# Nanobody design against a bacterial MoaD/ThiS family protein

Target, a bacterial MoaD/ThiS family protein (possibly one domain of it): MNVKIKLFQDYKQYHDTPEYELELPAGTTAGEIVRQLGIKGPELAYLILILKGKRVYEEYVLQDGDELVFAAPIGGG

Starting nanobody, numbered sequentially along the chain: QVQLQESGGGLVQPGGSLRLSCAASGTIADIDVLGWYRQAPGKERELVASIFRNGNTLYAESVEGRFTISRDNVKNTLYLQMNSLKPEDTAMYYCRDQDTKSWGQGTQVTVSS

The two are predicted to dock like this:
């Protein structure tokens, strides 16, 4: 299956381009992509995964054509 | 552009093992994502295992725990170790650089008693 990965903010450090396509085995979860990218520490603790404008979680099973966004909350003071 | 050639397929009994090889015509160390795919009769081709340049791997749920993808950057060879084979693993197997659109001829794996 094919998905698009979009990395915002500090998550851009985990790939050469901030947006890219990736072919994945069937049954791959969003959490498996987080682990494949090697996201650790504070970036992992604050990570929000977004699909179609809604937050998804690590157990979400990716589907063909999904666009998975990696972002952090924008904090106030 | 690296050319890839599959080998190592054969006929095995259920529960058996095979190791597939994928010989590259050039350097594979710089390839971002390498994968093993399979196509069973009457089915669409599916990605069963991926290995990334950083060494991380992903597997289809149907093969996880039974198949192991690996690569040897010195020999420029990609491997698929297949254990605990089942009849449903019967397919033509292909290795591929995800950045290319071409497919090799593949190597046939047949799991039958």
């Amino acid at each position: 299956m094919n998905v698009k990965i979009k990395l915002f903010q500090d998550y851009k450090q985990y790939h050469d381009t901030p947006e890219y396509e990736l072919e994945l085995p069937a049954g791959t979860t969003a959490g498996e992509i987080v682990r494949q990218l090697g996201i650790k520490g504070p970036e992992l603790a604050y990570l929000i995964l977004i699909l179609k404008g809604k937050r998804v979680y690590e157990e979400y099973v990716l589907q063909d054509g999904d666009e998975l966004v990696f972002a952090a909350p924008i904090g106030g003071g | 552009q690296v050319q890839l050639q599959e080998s190592g397929g054969g006929l095995v009994q259920p529960g058996g093992s095979l190791r597939l090889s994928c010989a590259a015509s050039g350097t594979i160390a710089d390839i971002d994502v390498l994968g093993w795919y399979r196509q069973a009769p009457g089915k669409e081709r599916e990605l069963v295992a991926s290995i990334f340049r950083n060494g991380n791997t992903l597997y289809a749920e149907s093969v996880e725990g039974r198949f192991t993808i690996s690569r040897d950057n010195v020999k420029n060879t990609l491997y698929l170790q297949m254990n605990s084979l089942k009849p449903e693993d019967t397919a033509m197997y292909y290795c591929r650089d995800q950045d290319t659109k071409s497919w090799g001829q593949g190597t046939q794996v047949t799991v039958s008693s």

All structures and outcomes here came from a predictive model rather than measurement, and real binding may differ.

Round 1. Asn56Tyr/Leu58Gly changed two CDR2 residues of the starting design, the first baseline. Asn56 had rested against the target's Gln36 and hydrogen-bonded to its backbone, while Leu58 lay against target Pro25 and Glu32. The variant ranked far lower and was dropped. The model could not place it reliably on the target. Glycine removes the whole side chain that covered Pro25, a plausible cause, though the two changes were not separated.

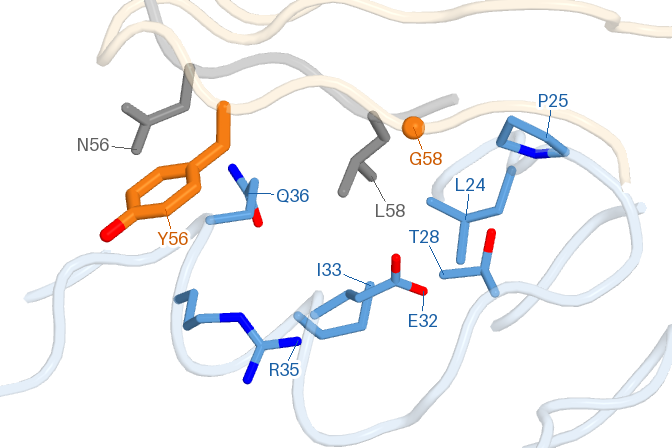
Asn56Tyr/Leu58Gly near target Pro25, Glu32 and Gln36, with old side chains in gray, new ones in orange and target residues in blue. Each close-up shows one of several predicted models, with close polar atoms joined by dashes; some don't hold up in repeat predictions, and the text doesn't count them.

Round 2. Arg53Lys/Asn56Leu paired a CDR2 residue that had no stable target contact with the asparagine bonded to the backbone of target Gln36. The prediction came out about level, so the baseline stayed. Lys53 also made no lasting contact, and Leu56 leaned on Gln36 without the hydrogen bond. That bond therefore seemed dispensable when a nonpolar side chain kept the contact.

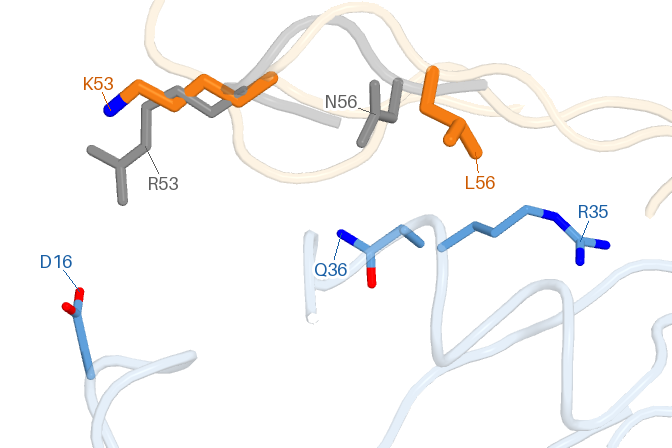
Arg53Lys/Asn56Leu with target Asp16, Arg35 and Gln36.

Round 3. Phe52His/Tyr59Leu replaced two aromatic residues in CDR2. Phe52 had sat against target Leu22 and Gln36, whereas Tyr59 only grazed Pro25. By the model, the variant was far less likely to bind. No dependable binding position emerged. Histidine is smaller and more polar than phenylalanine and may have covered this patch poorly, although Tyr59Leu could have contributed.

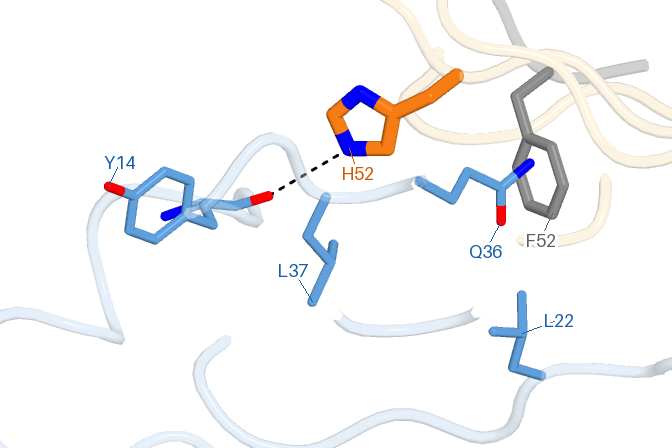
Phe52His beside target Tyr14, Leu22, Gln36 and Leu37.

Round 4. Phe52Leu/Arg53Glu exchanged the ring touching target Leu22 and Gln36 for a branched side chain, and reversed the charge of its neighbour, which had no steady contact. This pair fell far behind in the prediction. Its placement was uncertain. Leucine may not replace the broad face of a ring, and the new glutamate may have been unwelcome on an acidic target.

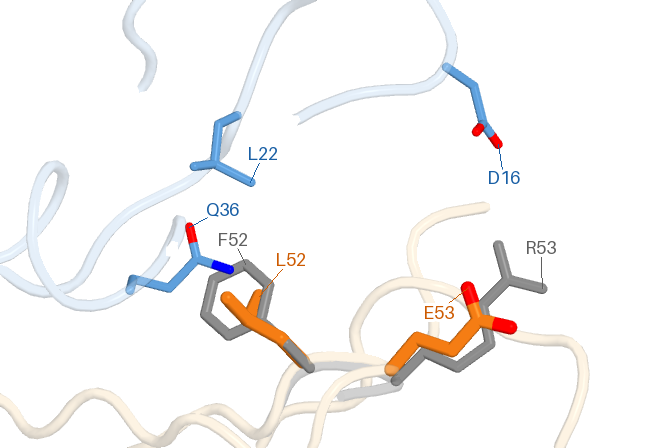
Phe52Leu/Arg53Glu overlaid on the baseline pose, with target Asp16, Leu22 and Gln36.

Round 5. Asp99Thr removed a negative charge from CDR3, at a residue with no consistent target contact. The ranking was essentially unchanged, and the change was not kept. Thr99 did not engage the target either, which probably explains why it mattered so little.

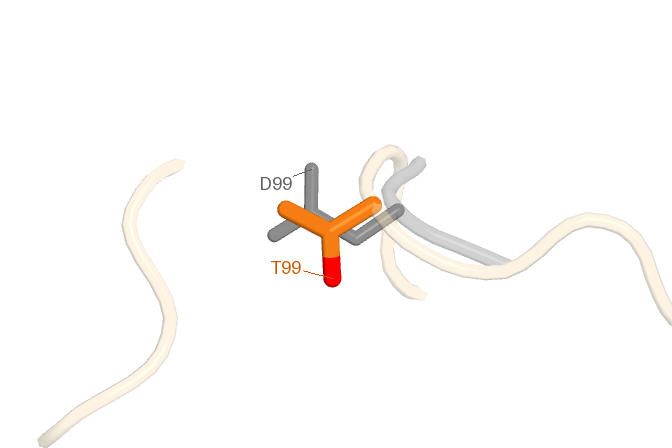
Asp99Thr, with no target residue near enough to be drawn.

Round 6. Gln98Arg/Thr100Ser altered two CDR3 residues. Gln98 had lain against target Glu23 and hydrogen-bonded to its backbone, while Thr100 had no regular contact. The design ranked far below the baseline. The model found no convincing complex. Arginine might seem a natural partner for glutamate, but the existing bond was to the backbone, and the binder's Arg96 already formed a salt bridge with the Glu23 side chain. Losing the glutamine's fit was the likelier cause.

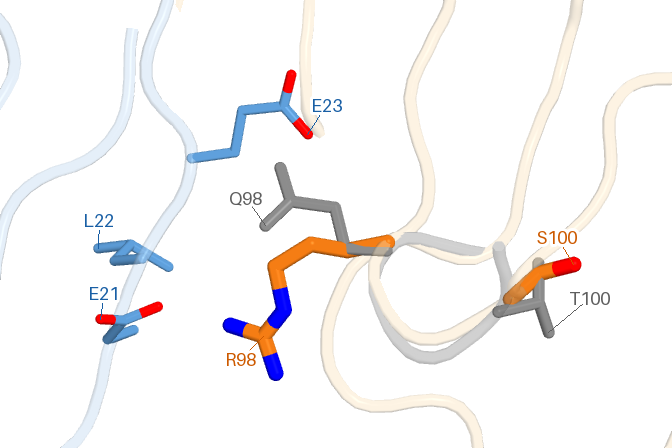
Gln98Arg/Thr100Ser overlaid on the baseline pose, with target Glu21, Leu22 and Glu23.

Round 7. Asn54Gln/Leu58Ile lengthened a CDR2 residue that hydrogen-bonded to the backbone of target Gln36, and moved the branch point of the leucine touching Pro25 and Glu32. The variant came out ahead in the prediction and became the baseline, carrying both changes forward. Ile58 kept those two contacts and added target Thr28. Gln54 only brushed Gln36, and the binder's Asn56 also lost its bond to that backbone. A closer fit around Pro25 may have outweighed the lost hydrogen bonds, but neither change was tested alone.

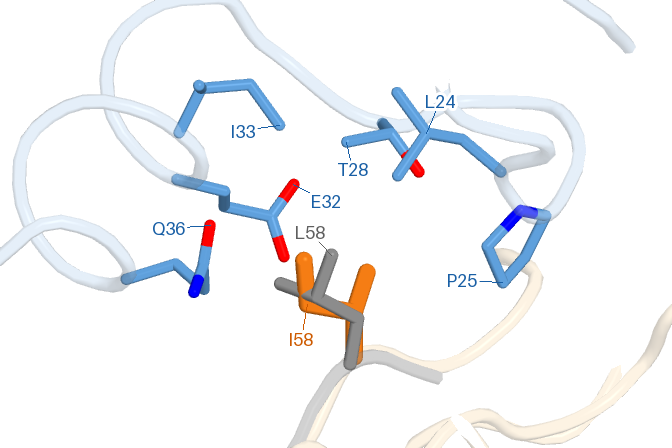
Leu58Ile among target Pro25, Thr28, Glu32 and Gln36.

Round 8. Tyr59Leu/Gln98His replaced a CDR2 tyrosine in marginal contact with target Pro25 and Ala26, along with the CDR3 glutamine bonded to the Glu23 backbone. The model rated it far less likely to bind than the new baseline. It had no well-defined position on the target. A rigid histidine ring may have been unable to reproduce the glutamine's bond, though the part played by Leu59 remained unknown.

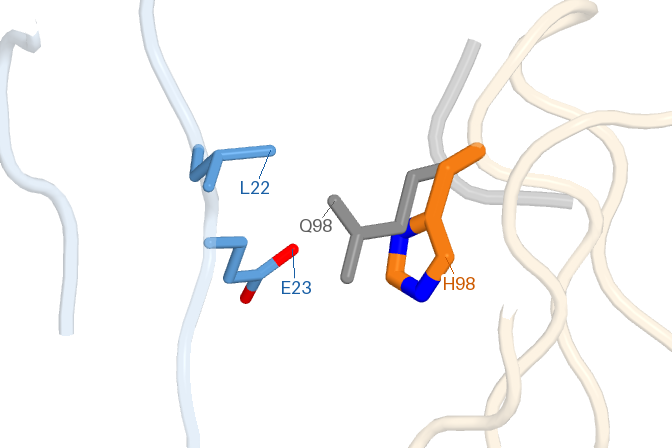
Gln98His overlaid on the baseline pose, next to target Leu22 and Glu23.

Round 9. Ser50Thr/Ile58Thr put threonine at two CDR2 positions. Ser50 had just reached target Glu23 and Pro25, and Ile58 had covered Pro25, Thr28 and Glu32. The result ranked far lower. The model did not settle on a binding arrangement. Threonine branches like isoleucine but is shorter and polar, so it probably covered Pro25 less well, while the added methyl at 50 may have crowded the interface.

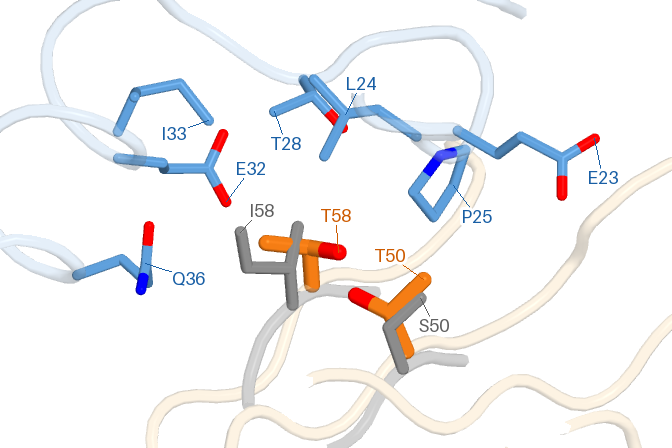
Ser50Thr/Ile58Thr with target Glu23, Pro25, Thr28 and Glu32.

Round 10. Phe52Arg, made alone, put a positive charge in place of the ring that met target Leu22 and Gln36. It came out far behind in the prediction. No trustworthy pose was obtained. This single change showed that position 52 mattered in its own right, probably because a flat, nonpolar surface suits the site better than a flexible, charged chain.

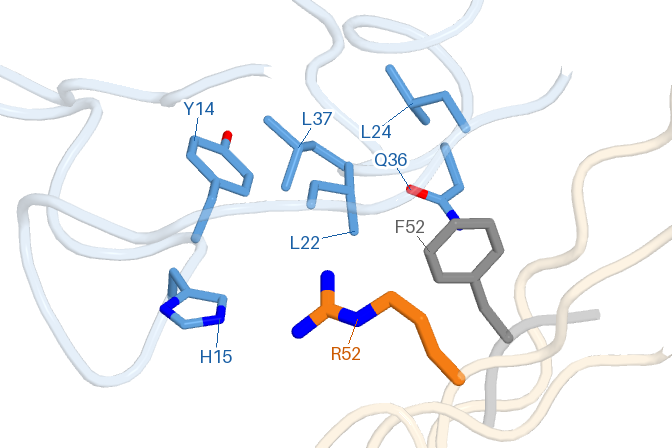
Phe52Arg near target Tyr14, His15, Leu22 and Gln36.

Round 11. Ser50Pro/Ile58Pro replaced the serine at the edge of target Glu23 and Pro25 and the isoleucine spanning Pro25, Thr28 and Glu32. The variant was far less likely to bind, by the model. Its position on the target was unresolved. Proline restricts the backbone and lacks an amide hydrogen, so either change could have distorted the strands supporting CDR2.

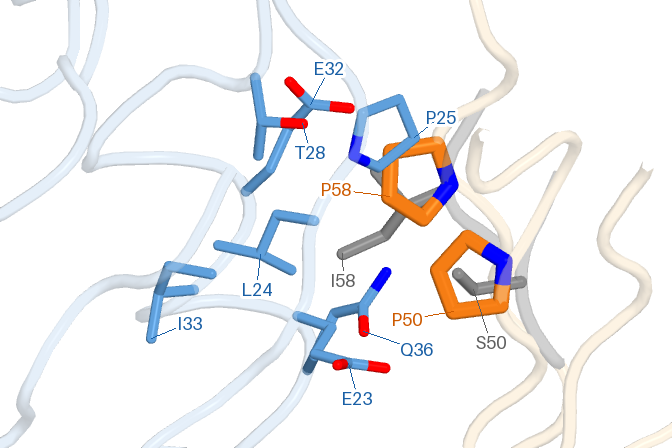
Ser50Pro/Ile58Pro with target Glu23, Pro25, Thr28 and Glu32.

Round 12. Phe52Ile/Ile58Leu removed the ring against target Leu22 and Gln36 and restored leucine at the site touching Pro25, Thr28 and Glu32. This design ranked far lower. The nanobody shifted, leaving Ile52 touching only Gln36, while Leu58 met the three earlier partners plus Gln36. The binder's Ser50 and Asn56 gained hydrogen bonds to Gln36, the latter to its backbone. However, framework Glu61 lost its backbone bond to target Ala26, and binder Asp32 came close to the like-charged target Asp16. The new bonds apparently could not compensate for the missing ring and the shift.

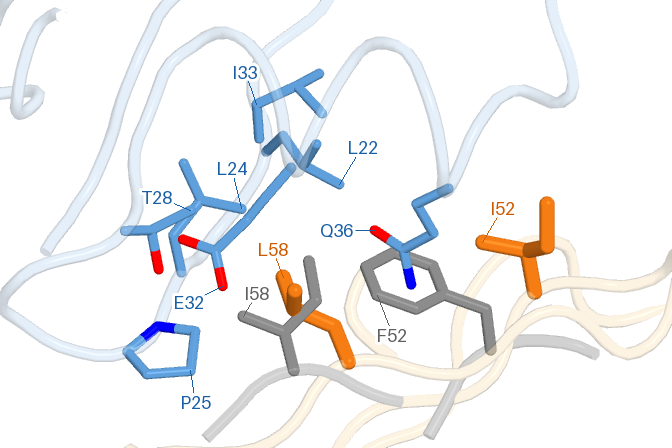
Phe52Ile/Ile58Leu with target Leu22, Pro25, Thr28, Glu32 and Gln36.

Round 13. Ile58Leu/Gln98Asn changed the CDR2 residue covering target Pro25, Thr28 and Glu32 and shortened the CDR3 residue bonded to the Glu23 backbone. The prediction put it far behind the baseline. No reliable complex formed in the model. Since leucine at 58 had supported a pose in the starting design, Asn98 was the stronger suspect. It keeps the amide but is one carbon shorter, and may not have reached the backbone.

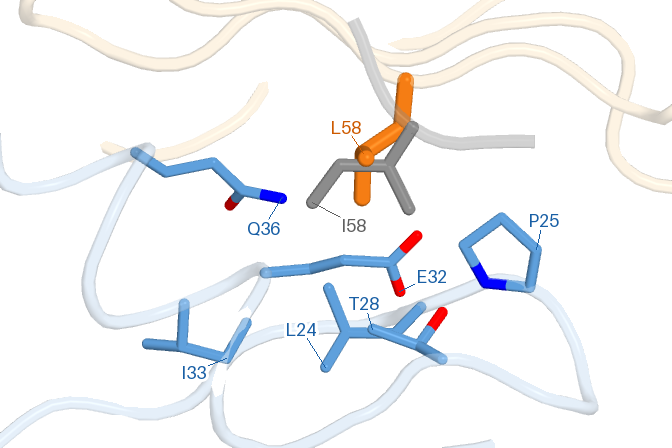
Ile58Leu beside target Pro25, Thr28, Glu32 and Gln36.

Round 14. Gln98Arg was tried by itself, replacing the amide that lay against target Glu23 and bonded to its backbone. The variant ranked far lower. Again the model could not position the nanobody with confidence. Arginine alone was thus enough for a drop like that in round 6, suggesting that a complementary charge could not substitute for the glutamine's geometry.

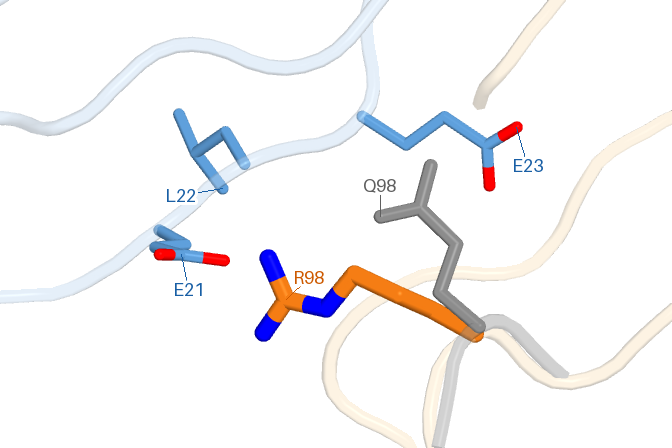
Gln98Arg overlaid on the baseline pose, with target Glu21, Leu22 and Glu23.

Round 15. Asn56Leu/Ile58Leu placed leucine at two CDR2 sites, where Asn56 had touched target Gln36 and Ile58 had touched Pro25, Thr28 and Glu32. By the model it was less likely to bind, so the baseline stood. Leu56 kept the Gln36 contact, but Leu58 no longer reached Thr28, and the binder's Phe52 lost touch with target Leu22. Because Leu56 had been tolerated in round 2, the result pointed toward a preference for isoleucine at 58, without proving it.

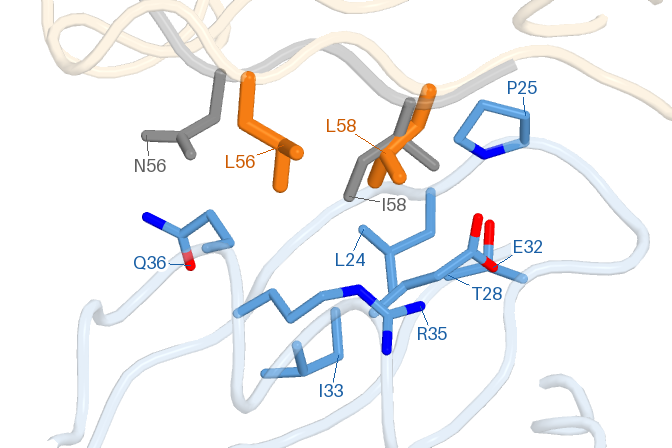
Asn56Leu/Ile58Leu with target Pro25, Thr28, Glu32, Arg35 and Gln36.

Round 16. Ile58His/Gln98Arg replaced both the isoleucine against target Pro25, Thr28 and Glu32 and the glutamine bonded to the Glu23 backbone. The pair came out far behind in the prediction. Its binding position could not be established. Arg98 had already done this alone, so the round said little about histidine at 58.

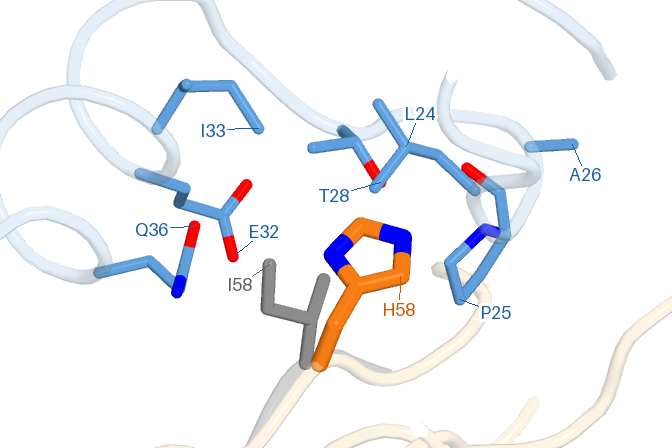
Ile58His overlaid on the baseline pose, among target Pro25, Thr28, Glu32 and Gln36.

Round 17. Gln98His, as a single change, put a ring where the glutamine had met target Glu23 and its backbone. The model ranked it far below the baseline. It yielded no credible pose, so the drop in round 8 had not required Tyr59Leu. With arginine, asparagine and histidine all faring poorly, the site appeared to need both the length and the amide of glutamine.

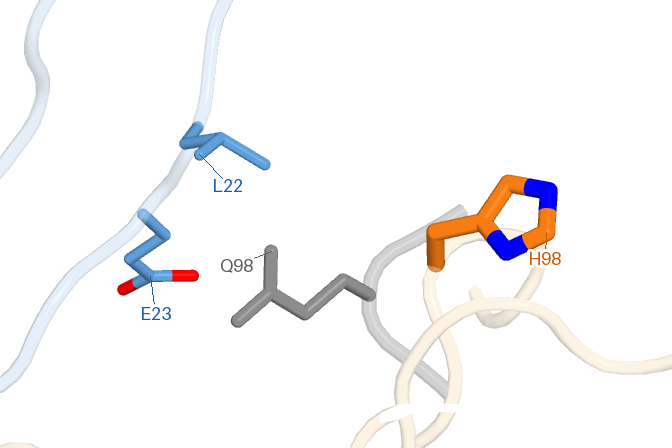
Gln98His overlaid on the baseline pose, with target Leu22 and Glu23.

Round 18. Asn56Phe introduced an aromatic ring at the CDR2 position that rested against target Gln36, by now without a hydrogen bond. The variant ranked higher and became the baseline. Phe56 kept the Gln36 contact and extended to target Arg35. The ring probably covered more of this helix surface than asparagine or leucine could, since arginine and glutamine both offer hydrocarbon stems and flat ends to lie against. This also made Leu58Gly the likelier problem in round 1, although tyrosine at 56 was never tested alone.

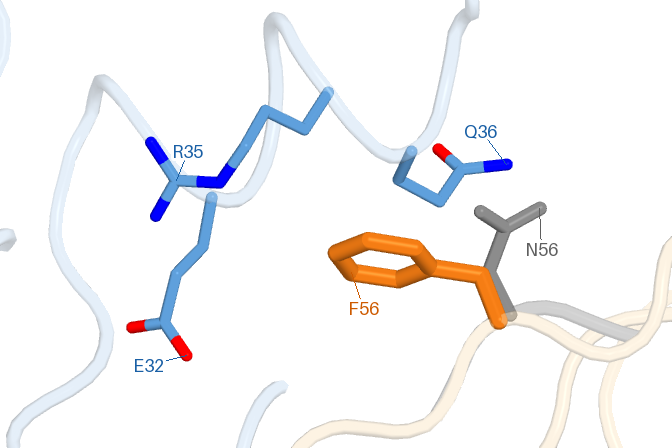
Asn56Phe beside target Glu32, Arg35 and Gln36.

The best design overall carried Asn54Gln/Asn56Phe/Leu58Ile. It ranked far higher than the starting nanobody, and the model was confident in its interface.

Final sequence: QVQLQESGGGLVQPGGSLRLSCAASGTIADIDVLGWYRQAPGKERELVASIFRQGFTIYAESVEGRFTISRDNVKNTLYLQMNSLKPEDTAMYYCRDQDTKSWGQGTQVTVSS

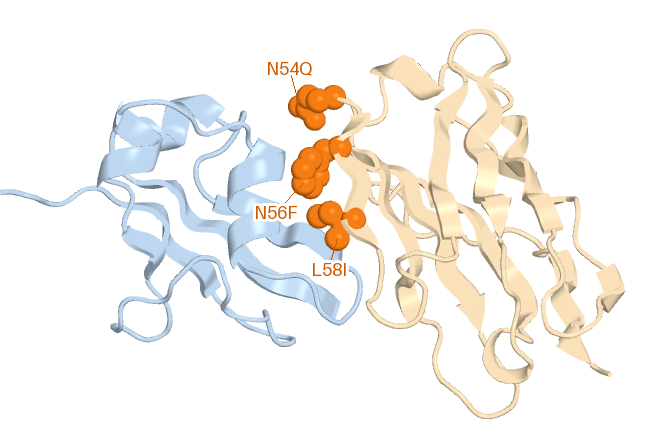
The final complex, with the target in pale blue, the binder in pale orange and the side chains that differ from the start as orange spheres.

The predictions favored a precise polar fit at the target's Glu23. The binder's Arg96 supplied a salt bridge, Tyr37 a hydrogen bond and Gln98 a bond to the backbone. Nearby, framework Leu47 lay along target Glu23, Leu24 and Pro25, and Glu61 made a backbone-to-backbone bond with target Ala26. Of these binder residues only Gln98 was varied, and it is best left as glutamine.

Along the target's helix and adjoining loop, the model favored nonpolar coverage from CDR2: phenylalanine at 52 against Gln36, another at 56 against Arg35 and Gln36, and an aliphatic residue at 58, probably best as isoleucine, against Pro25, Thr28 and Glu32. Hydrogen bonds from binder positions 54 and 56 to the Gln36 backbone appeared expendable, and Arg53Lys and Asp99Thr, outside the contact area, seemed to matter little.

The clearest things to avoid were arginine at binder position 52 and arginine or histidine at 98. The predictions also argued against the other replacements tried for Phe52, asparagine at 98, and glycine, threonine or proline at 58, though that evidence came only from paired changes.